# Editing a minibinder against a Kosakonia DUF7480 protein

The binder covers a surface of a Kosakonia DUF7480 domain-containing protein made of strands, a proline-rich loop and a short helix with its adjoining loop. It is an 85-residue minibinder with three helices, and the first makes most of the contacts.

Target sequence: MKKMVLVGLSVLSLAACHQNPQPPQLRAKAVANADNVCVLVQPEGDEKVAIVKIAEVGDPQNALEKYDINDTAASSDTCMPTYGYKFEKGHSYNFTVYLDSDEKREKAIIPSSRIFSVGFAVRDNNGNTEIFSDN

Starting binder: QLSKRERREYEIYFRAQFDQYVQERLQREERRLSDDDDDDDGDEYLQALLERYVRQFDQFIEEYLDQYSRDDLYQFFNQFLQRLQ

Predicted structure:
């Protein structure tokens, strides 16, 4: 019977070191708003927009990251700010929104920080902008 | 060492992960207490436990985010979650 000594020393310890938890990302919604893209999230309580990230799929240099956002209240009926980022027909994007609540954090109510994301494609449909996300 | 922008992003990222981990853990504890027909004192217990976990997370952020690289921080955060009491 072959001994398992050569297996037990090397395998188990390495696997545990690389298993980081996956970031919890809630699903945002991307819809067309005239010729623009509108990204919607579902805020709770006093949540505010803290970080916005937009990147083109396949062209990571075409990206926007906006930090230090203050006093931008979030609403489920209001498009997330895009800060002048241009969405091109025939291209695909990832849009990520970080929400943070000072009130929930102070009261130890969880979750006090939430991350929403959506991937979508922008297409031309007979002169109209059309958004395809997930599915 | 993290930049100011990176520090803000990682704090929010880790807090979102922490909140989910703790929410799942407290939901399991709540179900256990309900099965035993516990009275409303169980709610005070769960709230105190949550407040203790939040204080431990704030201490982790204060101690670690300014001192370590991003790769080390993931390892330390995973260890922190497993050691929560």
């Amino acid at each position: 019977m072959k001994k398992m000594v050569l297996v037990g020393l090397s395998v188990l310890s390495l696997a545990a070191c690389h298993q980081n938890p996956q970031p919890p990302q809630l699903r945002a919604k991307a819809v067309a708003n005239a010729d623009n893209v509108c990204v919607l999230v579902q805020p709770e309580g006093d949540e505010k927009v803290a970080i916005v990230k937009i990147a083109e799929v396949g062209d990571p240099q075409n990206a926007l990251e906006k930090y230090d956002i203050n006093d931008t209240a979030a609403s489920s009926d209001t498009c997330m700010p895009t800060y002048g980022y241009k969405f091109e027909k025939g291209h695909s994007y990832n849009f990520t929104v970080y929400l943070d609540s000072d009130e929930k954090r102070e009261k130890a109510i969880i979750p006090s920080s939430r991350i929403f994301s959506v991937g979508f494609a922008v297409r031309d449909n007979n002169g109209n902008t059309e958004i395809f996300s997930d599915n | 060492q993290l930049s100011k922008r990176e520090r803000r992003e990682y704090e929010i990222y880790f807090r979102a992960q922490f909140d989910q981990y703790v929410q799942e853990r407290l939901q399991r504890e709540e179900r256990r207490l309900s099965d035993d027909d516990d009275d409303d004192d169980g709610d005070e217990y769960l709230q105190a436990l949550l407040e203790r976990y939040v204080r431990q997370f704030d201490q982790f952020i204060e101690e670690y985010l300014d001192q370590y690289s991003r790769d080390d921080l993931y390892q330390f955060f995973n260890q922190f979650l497993q050691r929560l009491q």

Nothing here is measured: every structure and every effect on binding is a computational prediction. Edits always refer to binder residues, and each candidate is built on the best design so far and compared with it.

## 1. R5E and E9P

In helix 1, R5 rests on target Y67. E9 packs against target I51 and Y98, forms a salt bridge with K53 and hydrogen-bonds to Y67 and Y98. I'd call this pair a predicted loser for binding. No reliable bound structure emerges. Proline removes E9's polar contacts and could distort the helix, though R5E may contribute too.

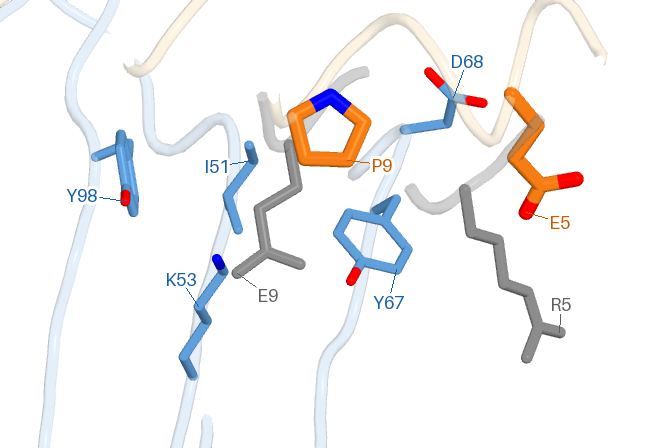
E9P and R5E near target I51, K53, Y67 and Y98, with old side chains gray, new ones orange and target residues blue. Dashes in these pictures mark polar contacts in a single prediction; a bond that most other predictions lack is treated as absent in the text.

## 2. A16Q and L50E

A16, in helix 1, sits against target S113 and I115, while L50, in helix 2, meets target I110. Put simply, the edited binder is predicted to stick less tightly. Its placement becomes uncertain. Either polar newcomer could be a poor match for these largely nonpolar contacts.

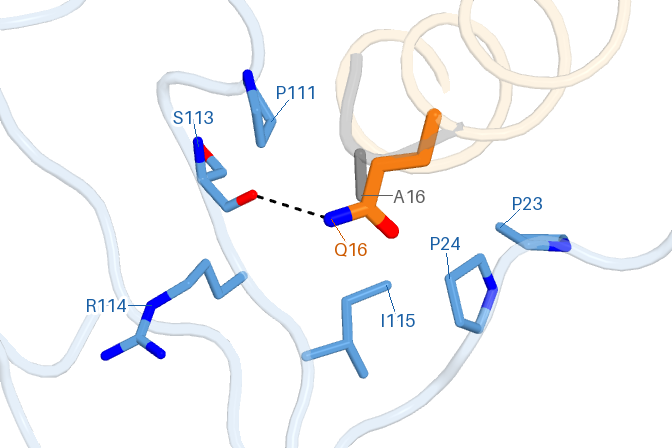
A16Q near target P23, P24, S113 and I115.

## 3. I12Y and R15E

Along helix 1, I12 contacts target I51 and Y98. R15 lies against target S113 and the similarly charged R105. For binding, the pair is computed to be harmful, and no dependable pose results. Reversing the charge looks sensible on paper, but tyrosine's bulk may outweigh any benefit; the effects cannot be separated.

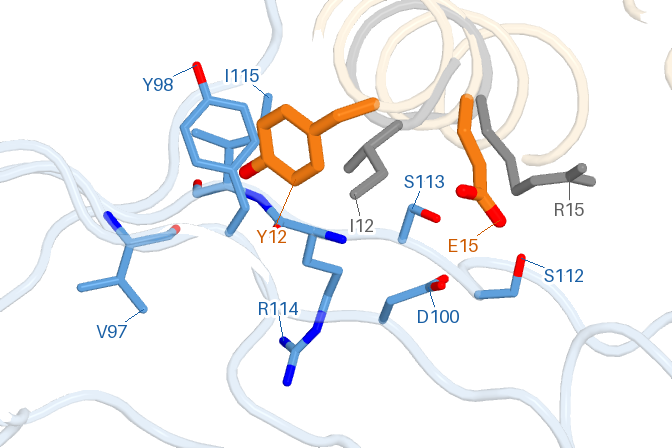
I12Y and R15E, overlaid on the earlier pose, near target Y98, D100 and S113.

## 4. D19Y

D19, in helix 1, packs against target I110 and P111 and hydrogen-bonds to both the side chain and backbone of S112. Predicted binding after D19Y is weaker. The binder finds no convincing position, probably because a large ring cannot reproduce aspartate's short-range hydrogen bonds.

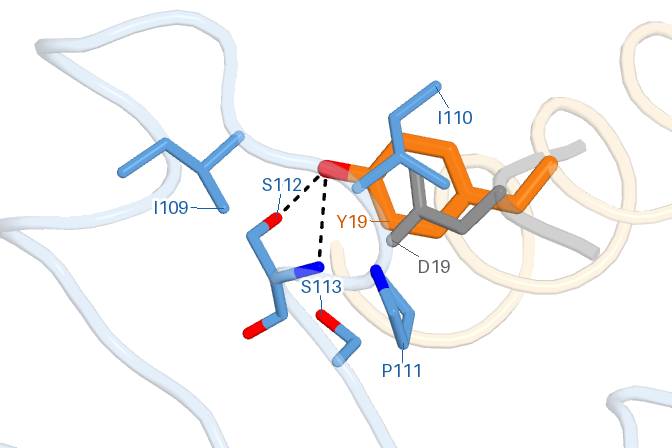
D19Y beside target I110, P111 and S112.

## 5. Q47I

Q47, in helix 2, only grazes target K107. Introducing Q47I decreases the predicted affinity and leaves the pose uncertain. So faint a contact does not explain the loss.

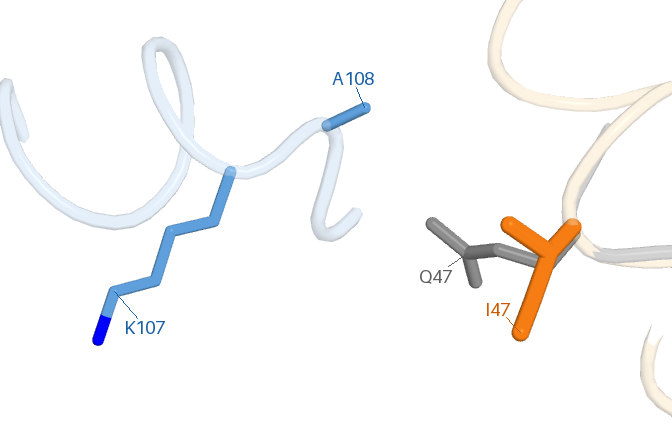
Q47I, overlaid on the earlier pose, near target K107 and A108.

## 6. R5K

This edit replaces the arginine on target Y67 with another positive residue. I'd call R5K about neutral for predicted binding. K5 keeps the contact, but the binder shifts: its E9 now packs on Y67, and its Q17 loses a hydrogen bond to the backbone of target Q22. Lysine's long chain apparently serves much as arginine's does.

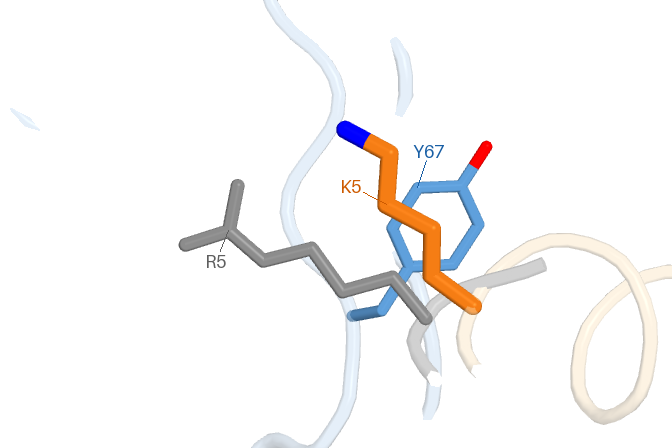
R5K beside target Y67.

## 7. I12H and Y74V

I12 lies on target I51 and Y98, and Y74, in helix 3, touches target N20. Put simply, these edits should loosen the binder's hold, according to the prediction. No trustworthy complex forms. Histidine brings polarity to a hydrophobic contact, while valine may fall short of N20.

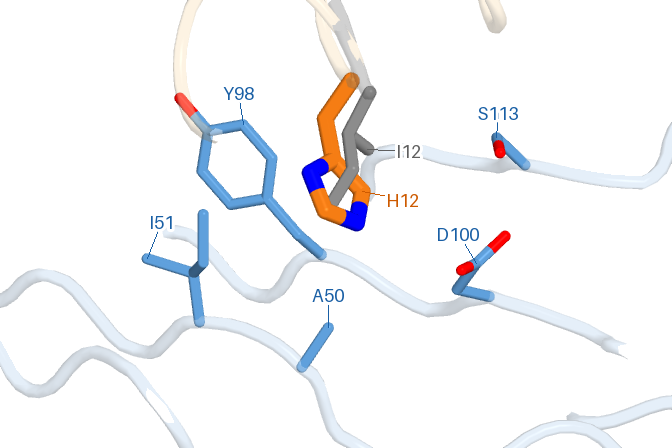
I12H, overlaid on the earlier pose, near target I51 and Y98.

## 8. E9A and Q17E

E9 has polar links to target K53, Y67 and Y98. Q17, in helix 1, packs on target P21 and P23 and hydrogen-bonds to the Q22 backbone. For predicted binding, the combination is harmful, with no settled pose. Alanine cannot make E9's links, and glutamate puts charge beside prolines; either could matter.

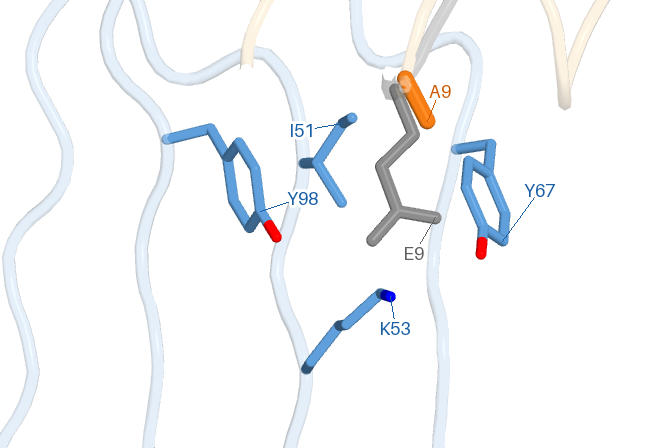
E9A, overlaid on the earlier pose, near target I51, K53, Y67 and Y98.

## 9. I12A

Here the isoleucine against target I51 and Y98 shrinks to alanine. Binding after I12A is expected to be weaker, and the binder cannot be placed reliably. This single edit suggests that the patch needs more hydrophobic surface than a methyl group offers.

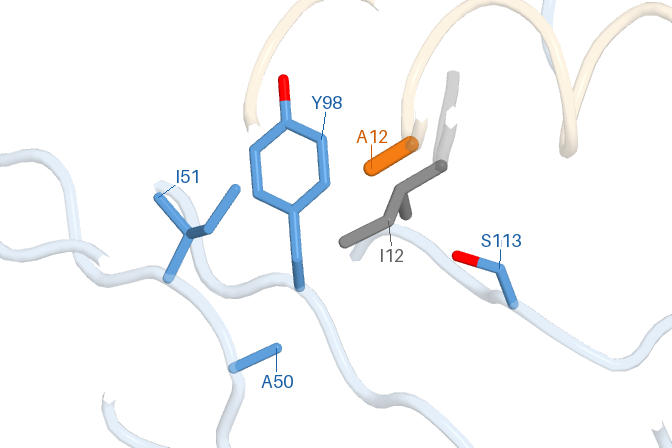
I12A near target I51 and Y98.

## 10. I12V and L50I

Both edits are conservative, one facing target I51 and Y98, the other target I110. Introducing them lowers the computed affinity, and the docking is unresolved. Exact length or branching may matter at one or both sites.

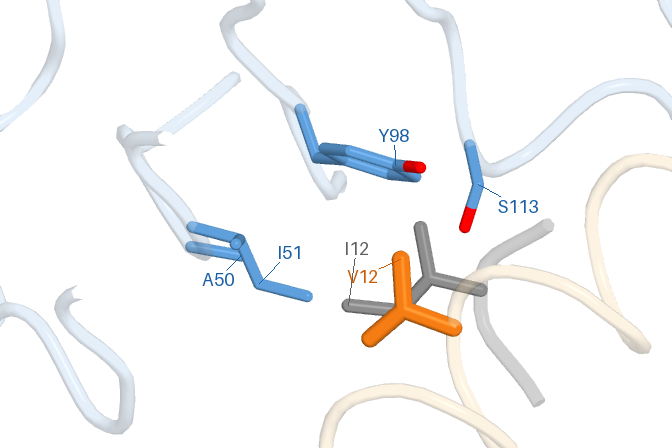
I12V near target I51 and Y98.

## 11. R5I and I12A

R5 contacts target Y67, and I12 contacts target I51 and Y98. I'd call the pair a loser for modelled binding, again without a credible pose. I12A is unfavorable alone, so this says little about R5I.

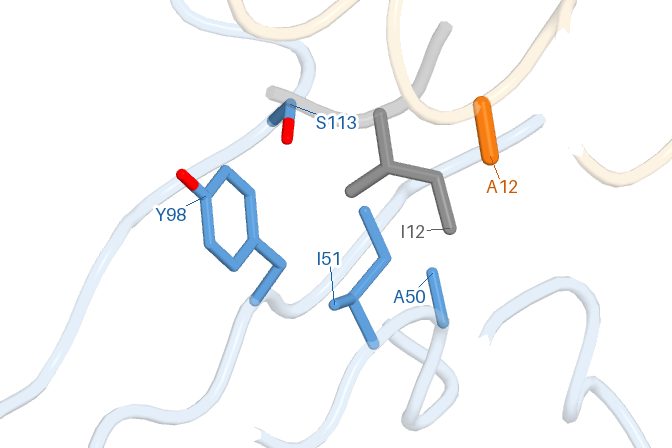
I12A near target A50, I51 and Y98.

## 12. Y13K

Y13, in helix 1, leans on target P23. Put simply, Y13K is predicted to make the binder stick more tightly. K13 keeps P23 and also reaches target Y98, while binder Q17 gains a hydrogen bond to the backbone of target P21. Lysine's flexible chain probably spans these surfaces better than a rigid ring. Y13K is carried forward.

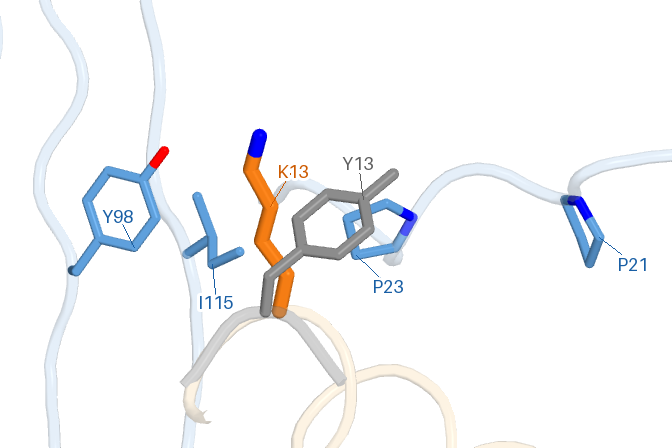
Y13K near target P21, P23 and Y98.

## 13. V54S

V54, in helix 2, packs against target A108. For binding, V54S is predicted to be harmful. Serine only brushes A108, although binder A16 now packs on target I115. The smaller, polar side chain likely gives up useful hydrophobic contact.

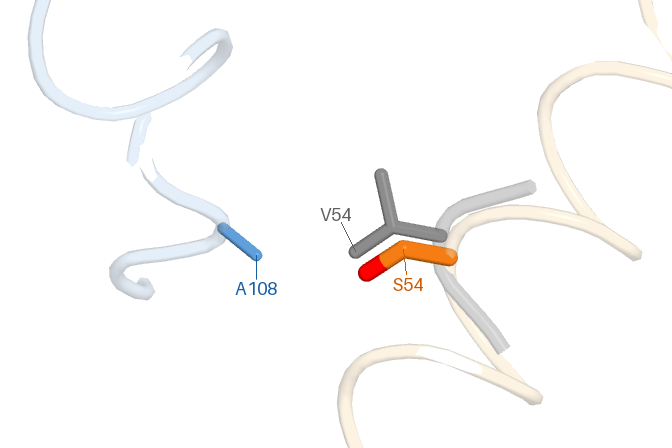
V54S beside target A108.

## 14. V22L and Q23V

In helix 1, V22 rests on target I110 and Q23 just skims it. Computed binding after these edits is far weaker, and no well-defined complex remains. Leucine may crowd I110, or the branched valine at 23 may unsettle the helix.

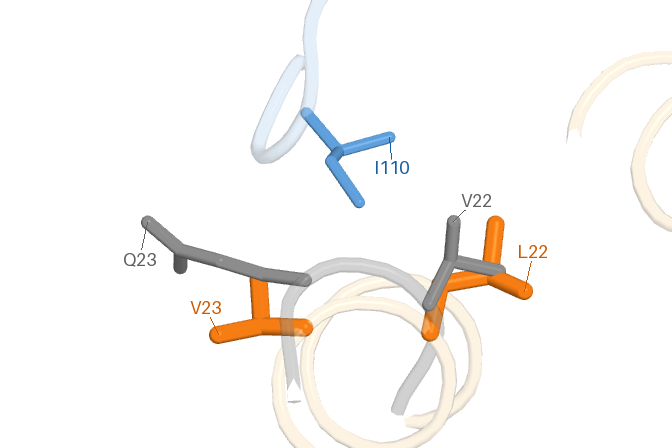
V22L and Q23V beside target I110.

## 15. R5H

R5 still lies against target Y67. Introducing R5H greatly increases the predicted affinity. H5 retains that packing and adds a hydrogen bond to target D68, though binder Q17 loses its bond to the target P21 backbone. A compact ring may position a hydrogen-bonding group better than the longer arginine or lysine. R5H joins Y13K in the best design so far.

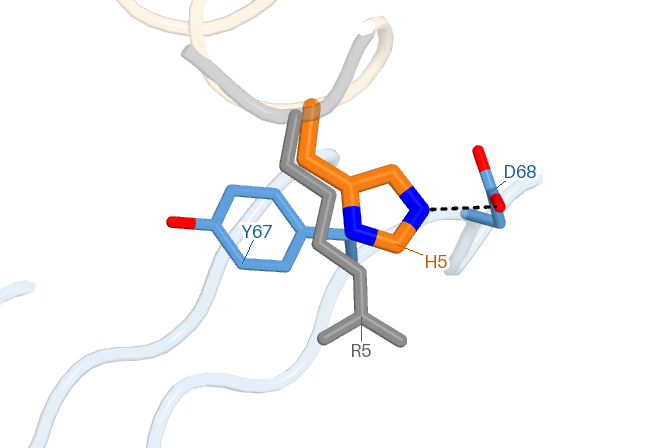
R5H beside target Y67 and D68.

## 16. A16V and L50A

A16 now makes only light contact with target P23, P24, S113 and I115, and L50 packs on target I110. I'd call the pair roughly neutral for predicted binding. V16 fits against those same neighbors plus target R114, whereas A50 merely grazes target A108 and I110. Binder Q17 and Q47 gain hydrogen bonds to the backbone of target P21 and K107 respectively, and binder E51 meets A108. Gains and losses may cancel, and neither edit is kept.

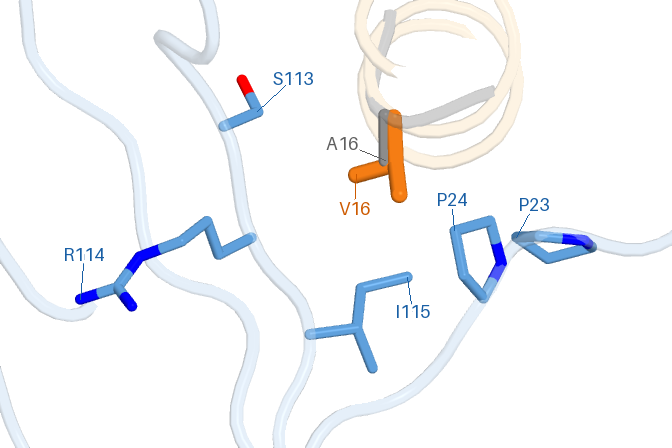
A16V among target P23, P24, S113, R114 and I115.

## 17. A16V and Q17I

A16 sits loosely near target P23, P24, S113 and I115, while Q17 packs on P23. Put simply, this pair tightens binding in the prediction. V16 packs against its neighbors and target R114, and I17 lies along target P21, Q22 and P23. Nonpolar side chains plausibly suit the proline rings, though neither edit is tested alone. Both are carried forward.

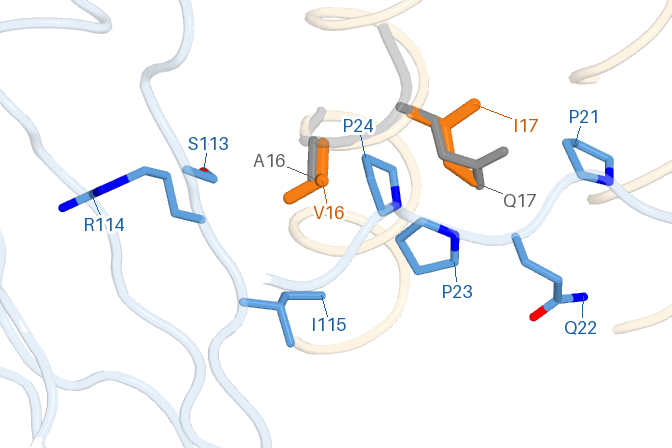
A16V and Q17I near target P21 to P24 and S113 to I115.

## 18. A48G

A48, in helix 2, has no lasting contact with the target. For predicted binding, A48G is essentially inconsequential. Glycine makes no steady contact either, which likely explains the result, and the edit is not kept.

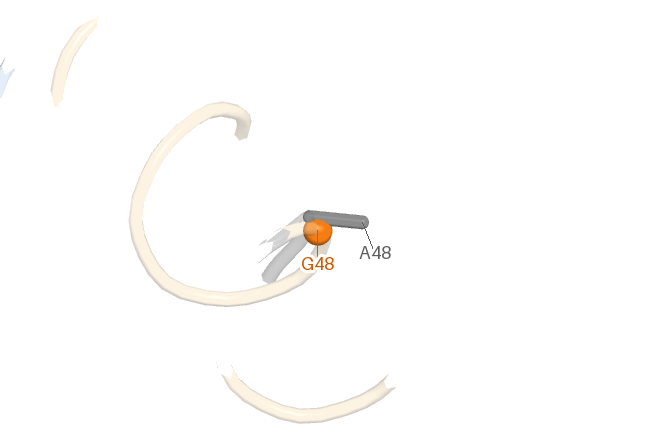
A48G, with no target residue close enough to draw.

## 19. Q47R

Q47 lightly touches target K107 and A108. Modelled binding after Q47R is about the same. R47 packs on A108 and hydrogen-bonds to the backbone of both residues, but these peripheral contacts bring no clear gain, and Q47 stays.

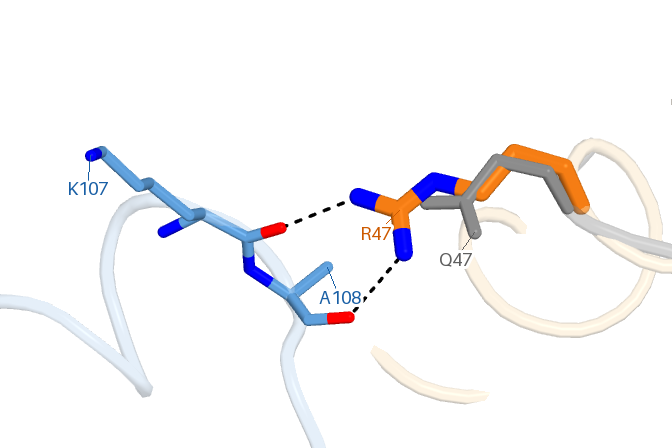
Q47R beside target K107 and A108.

## What this target wants from a binder

The best design overall is candidate 17, carrying R5H, Y13K, A16V and Q17I. Its interface is confidently modelled, and its predicted binding is far stronger than the starting binder's.

Final binder: QLSKHERREYEIKFRVIFDQYVQERLQREERRLSDDDDDDDGDEYLQALLERYVRQFDQFIEEYLDQYSRDDLYQFFNQFLQRLQ

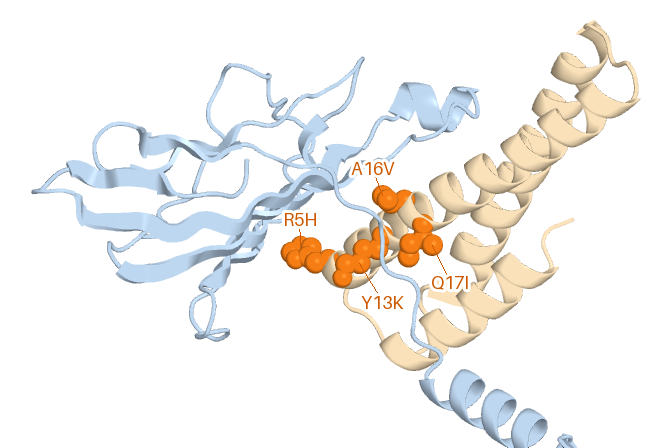
The final complex, with the target pale blue, the binder pale orange and changed side chains as orange spheres.

The predictions favor an interface carried by helix 1. At one end, they prefer histidine at binder position 5, against target Y67 and D68, and isoleucine at 12, on target Y98. Glutamate at 9 links target K53, Y67 and Y98, although it is only ever replaced alongside another edit. In the middle, they favor lysine at 13 and the nonpolar pair V16 and I17 against the target's proline-rich loop and neighboring strand.

Farther along, the predictions favor aspartate at 19, bonding to target S112, with compact hydrophobic support from binder V22 and L50 on target I110 and binder V54 near target A108. In helix 3, Y74, F77 and N78 cover target N20 and P21, but their individual value is untested.

The predictions argue against alanine at 12, tyrosine at 19, isoleucine at 47 and serine at 54. Paired edits also suggest caution about removing E9 or enlarging V22. Extra contacts at the rim, such as those of R47, need not improve predicted binding.